Mutating a minibinder against a DUF1795 protein

The starting design is a 73-residue minibinder with three helices, and its target is a DUF1795 domain-containing protein from Myxococcota, possibly just one domain of it. All structures and binding outcomes here are computed predictions, not measurements.

Target sequence: METGAGAGTETATGTETETETQTMPRYEHTDVSFDVPRDWEDRSVVAFSVPAKPGQGMAANLVMTRDTLAAGEDLRRYGDRQLVEIARRLDGFQLHARQEITLGGQPALELRFGWRGQGGPLEQRLVFVAGRKPTVLSFTATMPRSEAARLDPVFDRILASVKLGQG

Starting design: MKFSLSSDDEALLFVQYGAVLGYANSNDPEIKKKGKKEFKEFYEFLKKEFEKDPNPSPQARALYLAIKKFLNQ

Folding the sequences together gives this model.
């Protein structure tokens, strides 16, 4: 039953036996973990902020969330569709790069761009990676433009550490 | 900032969230004030959208709750 498909483990694990004892996948975070029924939907949004420093225009941060591919949509079309809307809506939008990359061993699409928010100019790196179909995981790194050169290597290291799947 | 909610453009929603989160957590009092004001506007926008659509996306709902917690409502 697809009630448990949102948990993303049974079919993804490749087990075909009817006798497999699969009770509940484990939710893990930095300071807590607990079991959640497989058929419950993960509605979490994860955010980490750089501690604010004097003189910074904004607190850099990383946000991870989930989305769903449209029927028949692959990651490339998904990312291009999102880029169109982002470019249309953001003041002073400037695309710096659109790159197909690897994240956690999976194909991913990275958009690097800048724009002008009400609190000043900023740079973002938006990375889409296919999770368990039809899930898309998205990572959004946000930094003040003045700090981009310093923070890009930090976000590179974070992205390089990403591991996808059950564990 | 002009907010929108659509099943087709949820990435934009979180692009905007990252920006406002950054401003609202600034050490610069004027930027922080603008960011907090923008979070309040974002919250009110989402609240109105949920009044129109009783079954919003899980991601939009999660964002609404995160903003509400930030605003201490």
């Amino acid at each position: 039953m697809e009630t448990g498909a949102g948990a993303g483990t049974e079919t993804a694990t490749g087990t075909e036996t009817e006798t497999e004892t699969q009770t509940m996948p484990r939710y893990e975070h930095t300071d807590v973990s607990f079991d959640v029924p497989r058929d419950w939907e993960d509605r979490s949004v994860v955010a980490f902020s750089v501690p604010a420093k004097p003189g910074q225009g904004m607190a850099a941060n990383l946000v991870m969330t989930r989305d769903t591919l449209a029927a028949g949509e692959d990651l490339r079309r998904y990312g291009d569709r999102q880029l169109v809307e982002i470019a249309r809506r953001l003041d002073g939008f400037q695309l710096h790069a659109r790159q197909e990359i690897t994240l956690g061993g999976q194909p991913a699409l990275e958009l690097r761009f800048g724009w002008r928010g009400q609190g000043g100019p900023l740079e973002q790196r938006l990375v889409f990676v296919a999770g368990r179909k039809p899930t898309v995981l998205s990572f959004t790194a946000t930094m003040p433009r003045s700090e981009a050169a310093r923070l890009d290597p930090v976000f590179d290291r974070i992205l390089a550490s990403v591991k996808l799947g059950q564990g | 900032m002009k907010f929108s909610l659509s099943s087709d453009d949820e990435a934009l929603l979180f692009v905007q969230y990252g920006a406002v989160l950054g401003y609202a957590n600034s050490n610069d009092p004027e930027i922080k004030k603008k960011g907090k004001k923008e979070f309040k506007e974002f919250y009110e926008f989402l609240k109105k959208e949920f009044e129109k659509d009783p079954n919003p996306s899980p991601q939009a709902r999660a964002l609404y709750l995160a903003i509400k917690k930030f605003l201490n409502q």

Binder helix 1 lies across the target's strands. At one end, binder A11, L12 and V15 meet target Q82, I86, L90, F113, W115 and F128. Farther along, binder G18 and G22 hydrogen-bond through their backbones to target N61 and A59. Helix 2 touches target loops at G57 and Q118, helix 3 sits by target R43 and R66, and the binder's N-terminal loop runs past target R81, E85 and R89.

Every mutation is in the binder. Each variant is made from, and compared with, the best design so far, called the template.

1. L21M, I31A and K34F together are predicted to render the binder far less potent at binding the target. In helix 1, M21 keeps leucine's contact with target N61 and adds A47. In helix 2, A31 nearly loses touch with target G57, while F34 rests on target Q118, which lysine only grazed. Binder Y23 loses its hold on target G117, and binder E38 leaves Q118. A looser grip on these loops may be the cost, but no single mutation can be blamed.

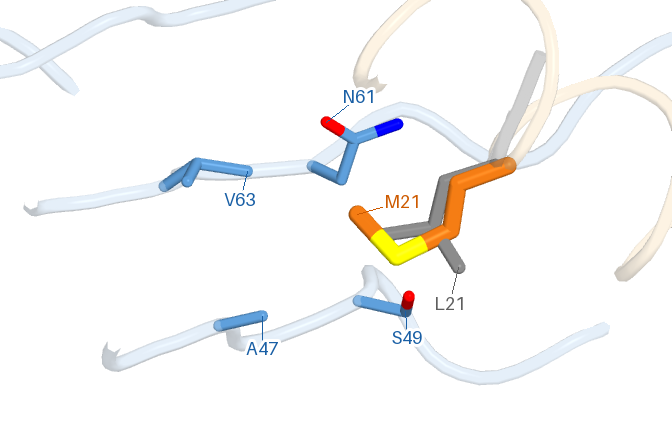
L21M with target A47, S49, N61 and V63, showing the old side chain in gray, the new one in orange and target residues in blue. Each close-up shows one of several predicted models, with close polar atoms joined by dashes; only those that persist from model to model count as bonds in the text.

2. When Q16R, L21F and K34R are introduced into the template, predicted binding is greatly weakened. R16 gives up glutamine's faint contact with target L90, F21 spreads from target N61 onto S49, and R34 hydrogen-bonds to the backbone of target Q118. Meanwhile, binder M1, S4 and D8 lose contacts with target W115, R89 and R81, respectively. These distant losses may outweigh the local gains.

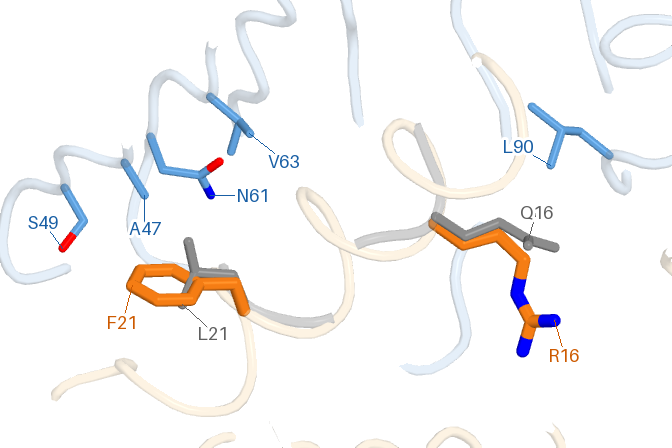
L21F and Q16R with target A47, S49, N61, V63 and L90.

3. For D9N, the computed verdict is stabilizing for binding. Aspartate in the binder's N-terminal loop places a negative charge against target E85, which is also negative. Asparagine is similar in size and keeps the contact without the charge, so the gain probably comes from relieving repulsion. D9N is carried forward in the template.

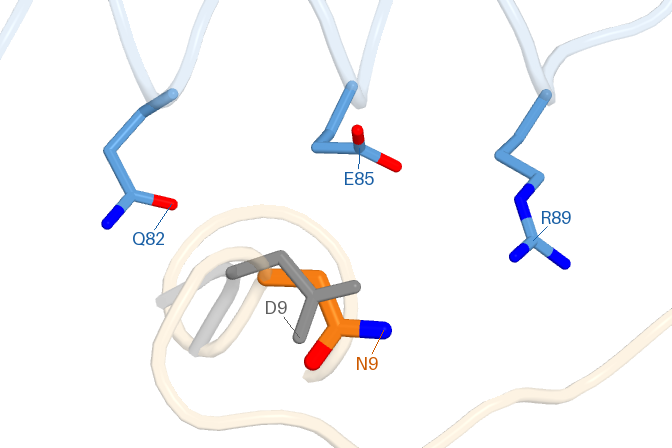
D9N with target Q82, E85 and R89.

4. The combination of A11P, E38F and Q59M is a predicted loss for binding. P11 still sits against target Q82 and F128, but proline has no backbone NH, and alanine's hydrogen bond to Q82 disappears. F38 touches target Q118 as glutamate did. In helix 3, M59 trades glutamine's hydrogen bond to the backbone of target R66 for contact with R43 and T65. Either lost bond could contribute.

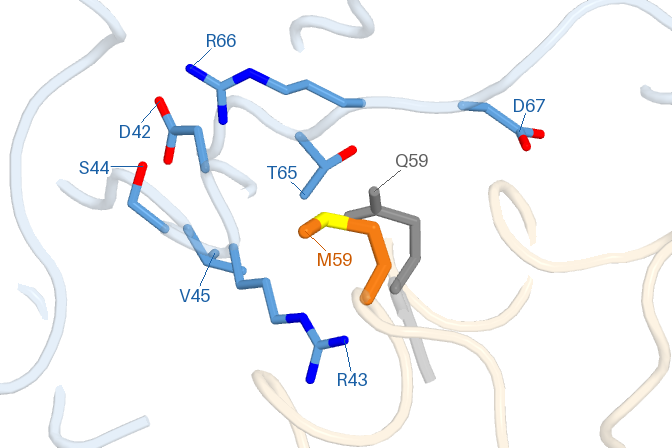
Q59M with target D42, R43, S44, V45, T65, R66 and D67.

5. The G18E variant is expected to bind the target far less avidly than the template. Glutamate keeps glycine's backbone bond to target N61, reaches V63 and T140, and hydrogen-bonds to T142. However, binder F14, Y17 and L21 lose their packing on target V45, V63 and N61. A long, charged side chain probably wedges helix 1 away from the strands, where glycine lets it lie close.

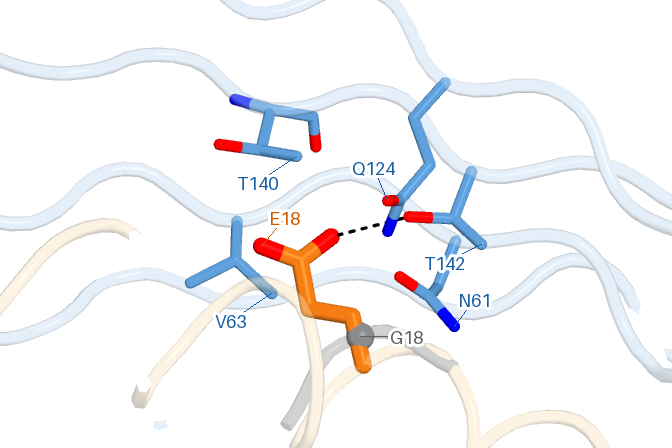
G18E with target N61, V63, Q124, T140 and T142.

6. N27E renders the binder neither more nor less potent in the prediction. From the loop after helix 1, asparagine touches target A52 and K53, and glutamate extends this to P54. No salt bridge with K53 appears, which may be why the added charge brings little. The template keeps N27.

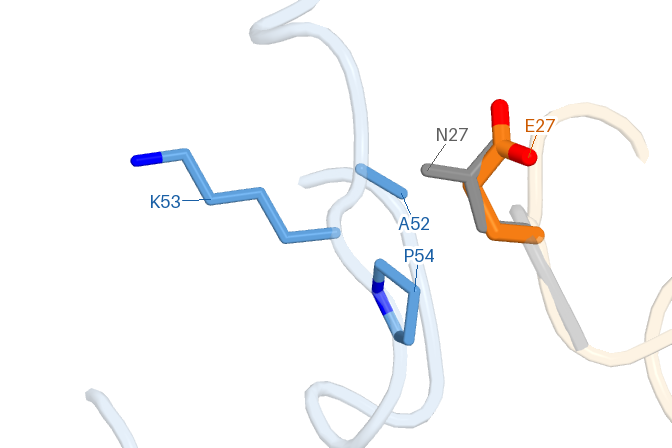
N27E with target A52, K53 and P54.

7. When A62V is introduced, modelled binding is left essentially unchanged. Alanine in helix 3 only brushes target R43 and V45, whereas valine settles against both. There seems to be room for the larger side chain but little reward for filling it, and A62 stays.

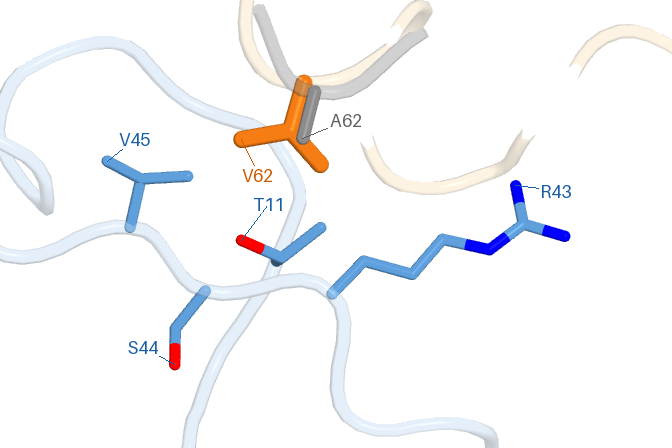
A62V with target T11, R43, S44 and V45.

8. E10D is computed to be neutral for binding. Shortening this side chain at the start of helix 1 removes its packing against target D67, yet the negative charges remain close. Unlike D9N, this mutation leaves the likely repulsion in place. It is not carried forward.

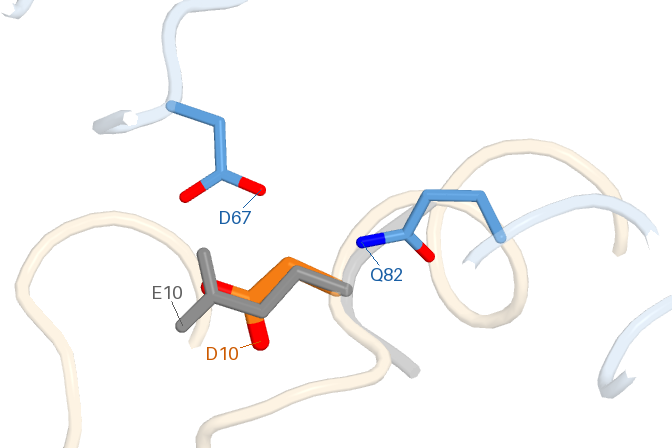
E10D with target D67 and Q82.

9. G22I is a large predicted loss for binding. Isoleucine presses against target M58, A59, A60, L122, T142, M143 and P144, but glycine's backbone-to-backbone hydrogen bond with A59 is gone. Binder S26 loses its bond to target G57, and binder I31 and V15 leave target G57 and W115. The branched side chain probably props apart backbones that need to meet, so more contact does not mean a better fit.

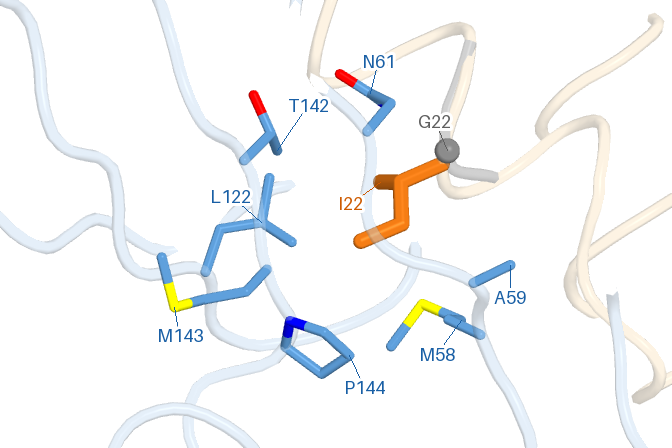
G22I with target M58, A59, N61, L122, T142, M143 and P144.

10. The variant with A11S, L12I and L63Y is expected to bind less avidly than the template. S11 retains alanine's contacts and adds a hydrogen bond to target Q82. I12 meets target I86, R89 and L90, as leucine did. In helix 3, Y63 leans on target V45, which leucine hardly reached. Binder F14 loses V45, and binder D8 loses a salt bridge with target R81. Tyrosine may be displacing F14, though its effect is not isolated.

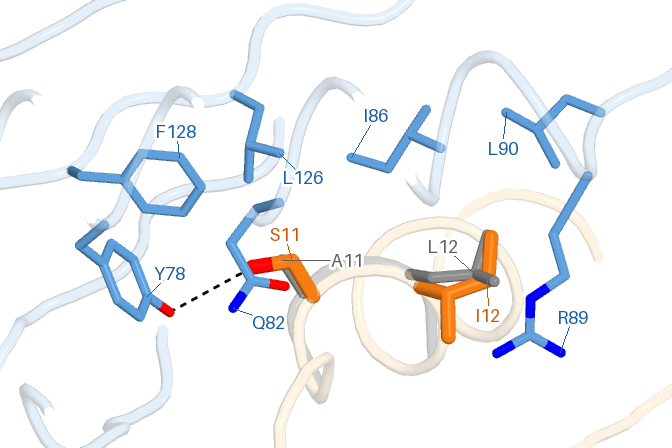
A11S and L12I with target Y78, Q82, I86, R89, L90, L126 and F128.

11. I31L is predicted to make the binder neither stronger nor weaker. Leucine in helix 2 keeps isoleucine's contact with target G57 and adds M58 and G119, while binder Y23 loses its hydrogen bond to the backbone of target G117. The gains and losses may cancel, and I31 stays.

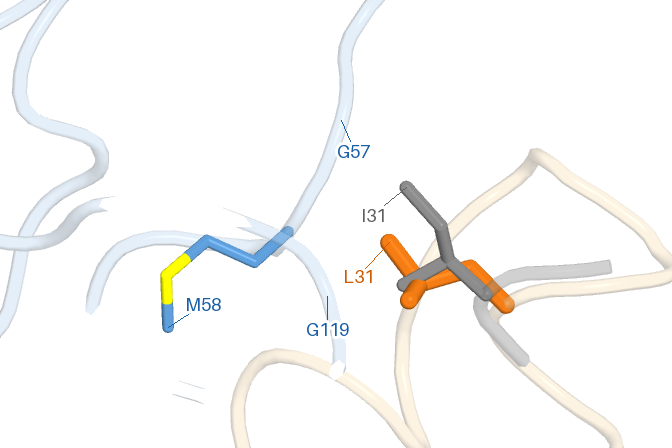
I31L with target G57, M58 and G119.

12. Introducing A11T, L21N and I31N leaves predicted binding essentially unchanged. T11 replaces alanine's backbone bond with side-chain hydrogen bonds to target Y78 and Q82, and reaches L126. N21 largely withdraws from target N61, while N31 adds hydrogen bonds to the backbones of target G57 and G119. These positions can apparently accept polar residues together, though gains could be masking losses. The template is retained.

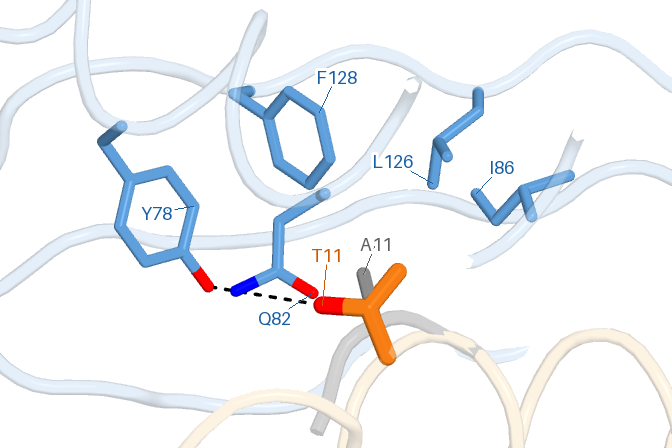
A11T with target Y78, Q82, I86, L126 and F128.

13. The prediction for V15L is destabilizing for binding. Valine, in helix 1, nestles against target F113 and W115. Leucine keeps F113 and the backbone bond to target Q124, and reaches I86, L126 and T140, but no longer rests on W115. Since both residues are hydrophobic, shape is the likely issue, with the compact valine fitting this pocket better.

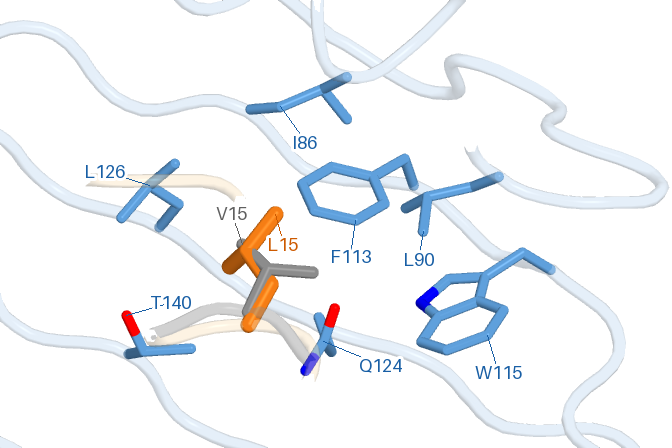
V15L with target I86, L90, F113, W115, Q124, L126 and T140.

14. Together, N9K, L12Y and S26R are a large predicted loss for binding. The complex cannot be modelled with confidence, so the new contacts are unknown. In the template, N9 touches target E85, L12 sits among target I86, R89 and L90, and S26 bonds to the backbone of target G57. All three replacements are bulkier and might crowd these sites, but that is conjecture.

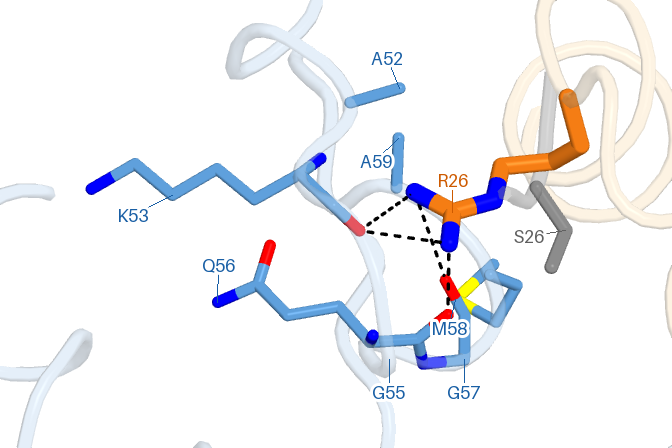
S26R with target A52, K53, G55, Q56, G57, M58 and A59.

15. The variant with K34L, A66I and F70Y is expected to bind more avidly than the template. In helix 2, L34 lies against target Q118, which lysine scarcely touched. In helix 3, I66 reaches target V45, where alanine made no lasting contact. Position 70 stays clear of the target with either ring. Added nonpolar packing plausibly helps, although credit cannot be divided, and F34 also reached Q118 in a variant that fared poorly. All three mutations are carried forward.

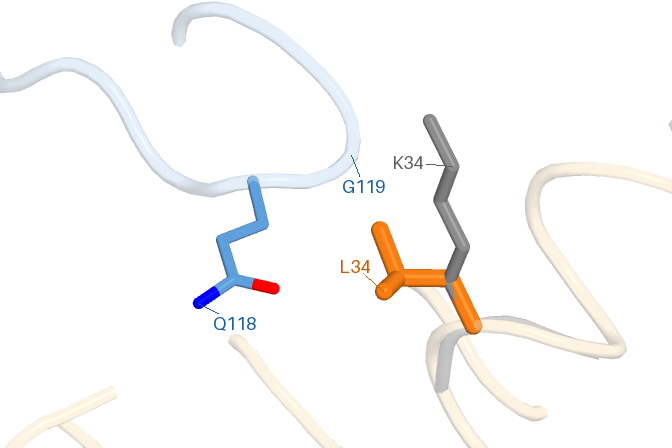
K34L with target Q118 and G119.

16. On this updated template, N27E is predicted to leave the binder about as potent as before. Glutamate keeps the packing on target A52 and K53 but lacks asparagine's hydrogen bond to the K53 backbone. As in variant 6, this loop position seems to accept either residue, and N27 remains.

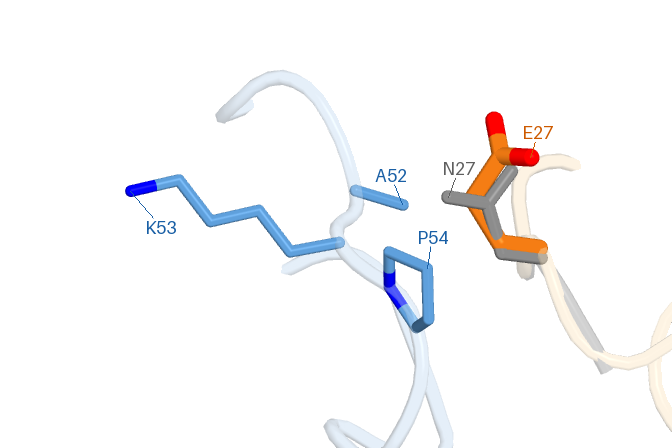
N27E with target A52, K53 and P54.

17. When L5G is introduced, predicted binding is improved. Neither residue has a lasting contact with the target, so direct contacts do not explain the result. Nearby, binder S4 settles against target R89, and binder D8 and E10 gain backbone bonds to target Q82, although D8 loses its salt bridge with target R81. Glycine's flexibility may let the N-terminal loop reposition. L5G joins the template.

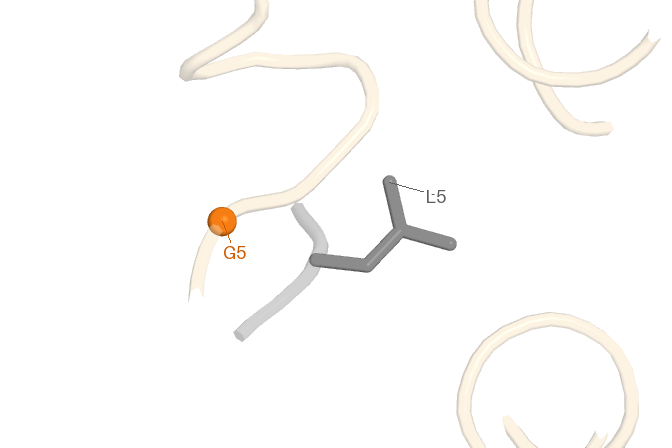
L5G, with no target residue close enough to be drawn.

18. S6D receives a neutral verdict for predicted binding. Neither serine nor aspartate at this loop position engages the target steadily, so the new charge presumably has little to attract or repel. The template keeps S6.

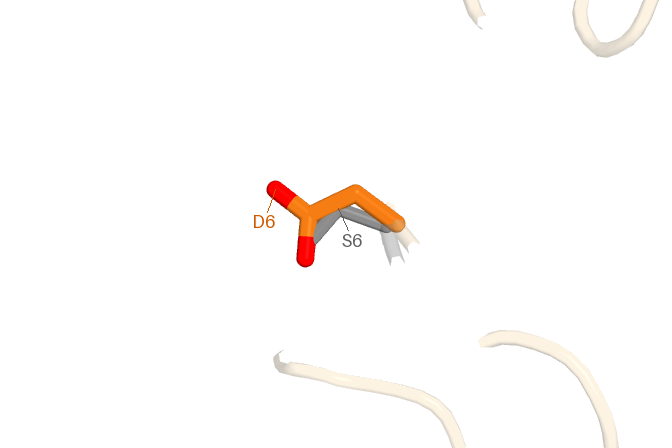
S6D, with no target residue close enough to be drawn.

The best design overall is that of variant 17, carrying L5G, D9N, K34L, A66I and F70Y. It is predicted to bind far better than the starting design, and its interface is modelled with confidence.

Final design: MKFSGSSDNEALLFVQYGAVLGYANSNDPEIKKLGKKEFKEFYEFLKKEFEKDPNPSPQARALYLIIKKYLNQ

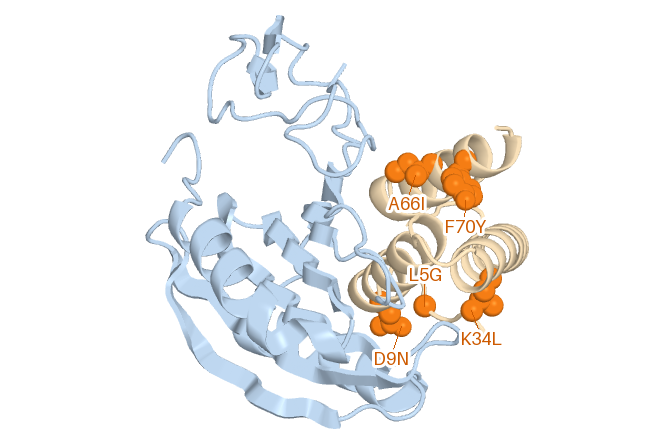
The final complex, with the target in pale blue, the binder in pale orange and side chains that differ from the start as orange spheres.

The predictions favor a binder whose first helix lies close against the target's strands. That means glycine at binder positions 18 and 22, next to target N61 and A59, and a compact valine at 15 against target F113 and W115. Binder L12 covers target I86 and L90, F14 covers target V45 and T65, and Y23 meets the target loop from G117 to G120, although none of these is tested alone.

Around this core, the predictions favor a neutral asparagine at binder position 9 beside target E85, and glycine at 5. Leucine at 34 against target Q118 and isoleucine at 66 against target V45 are favored as part of a set with Y70. Binder positions 6, 10, 27, 31 and 62 tolerate the single mutations tried, without gain.

What the predictions argue against is a negative charge beside target E85 and extra bulk at binder positions 15, 18 and 22, where new contacts come at the expense of the existing fit.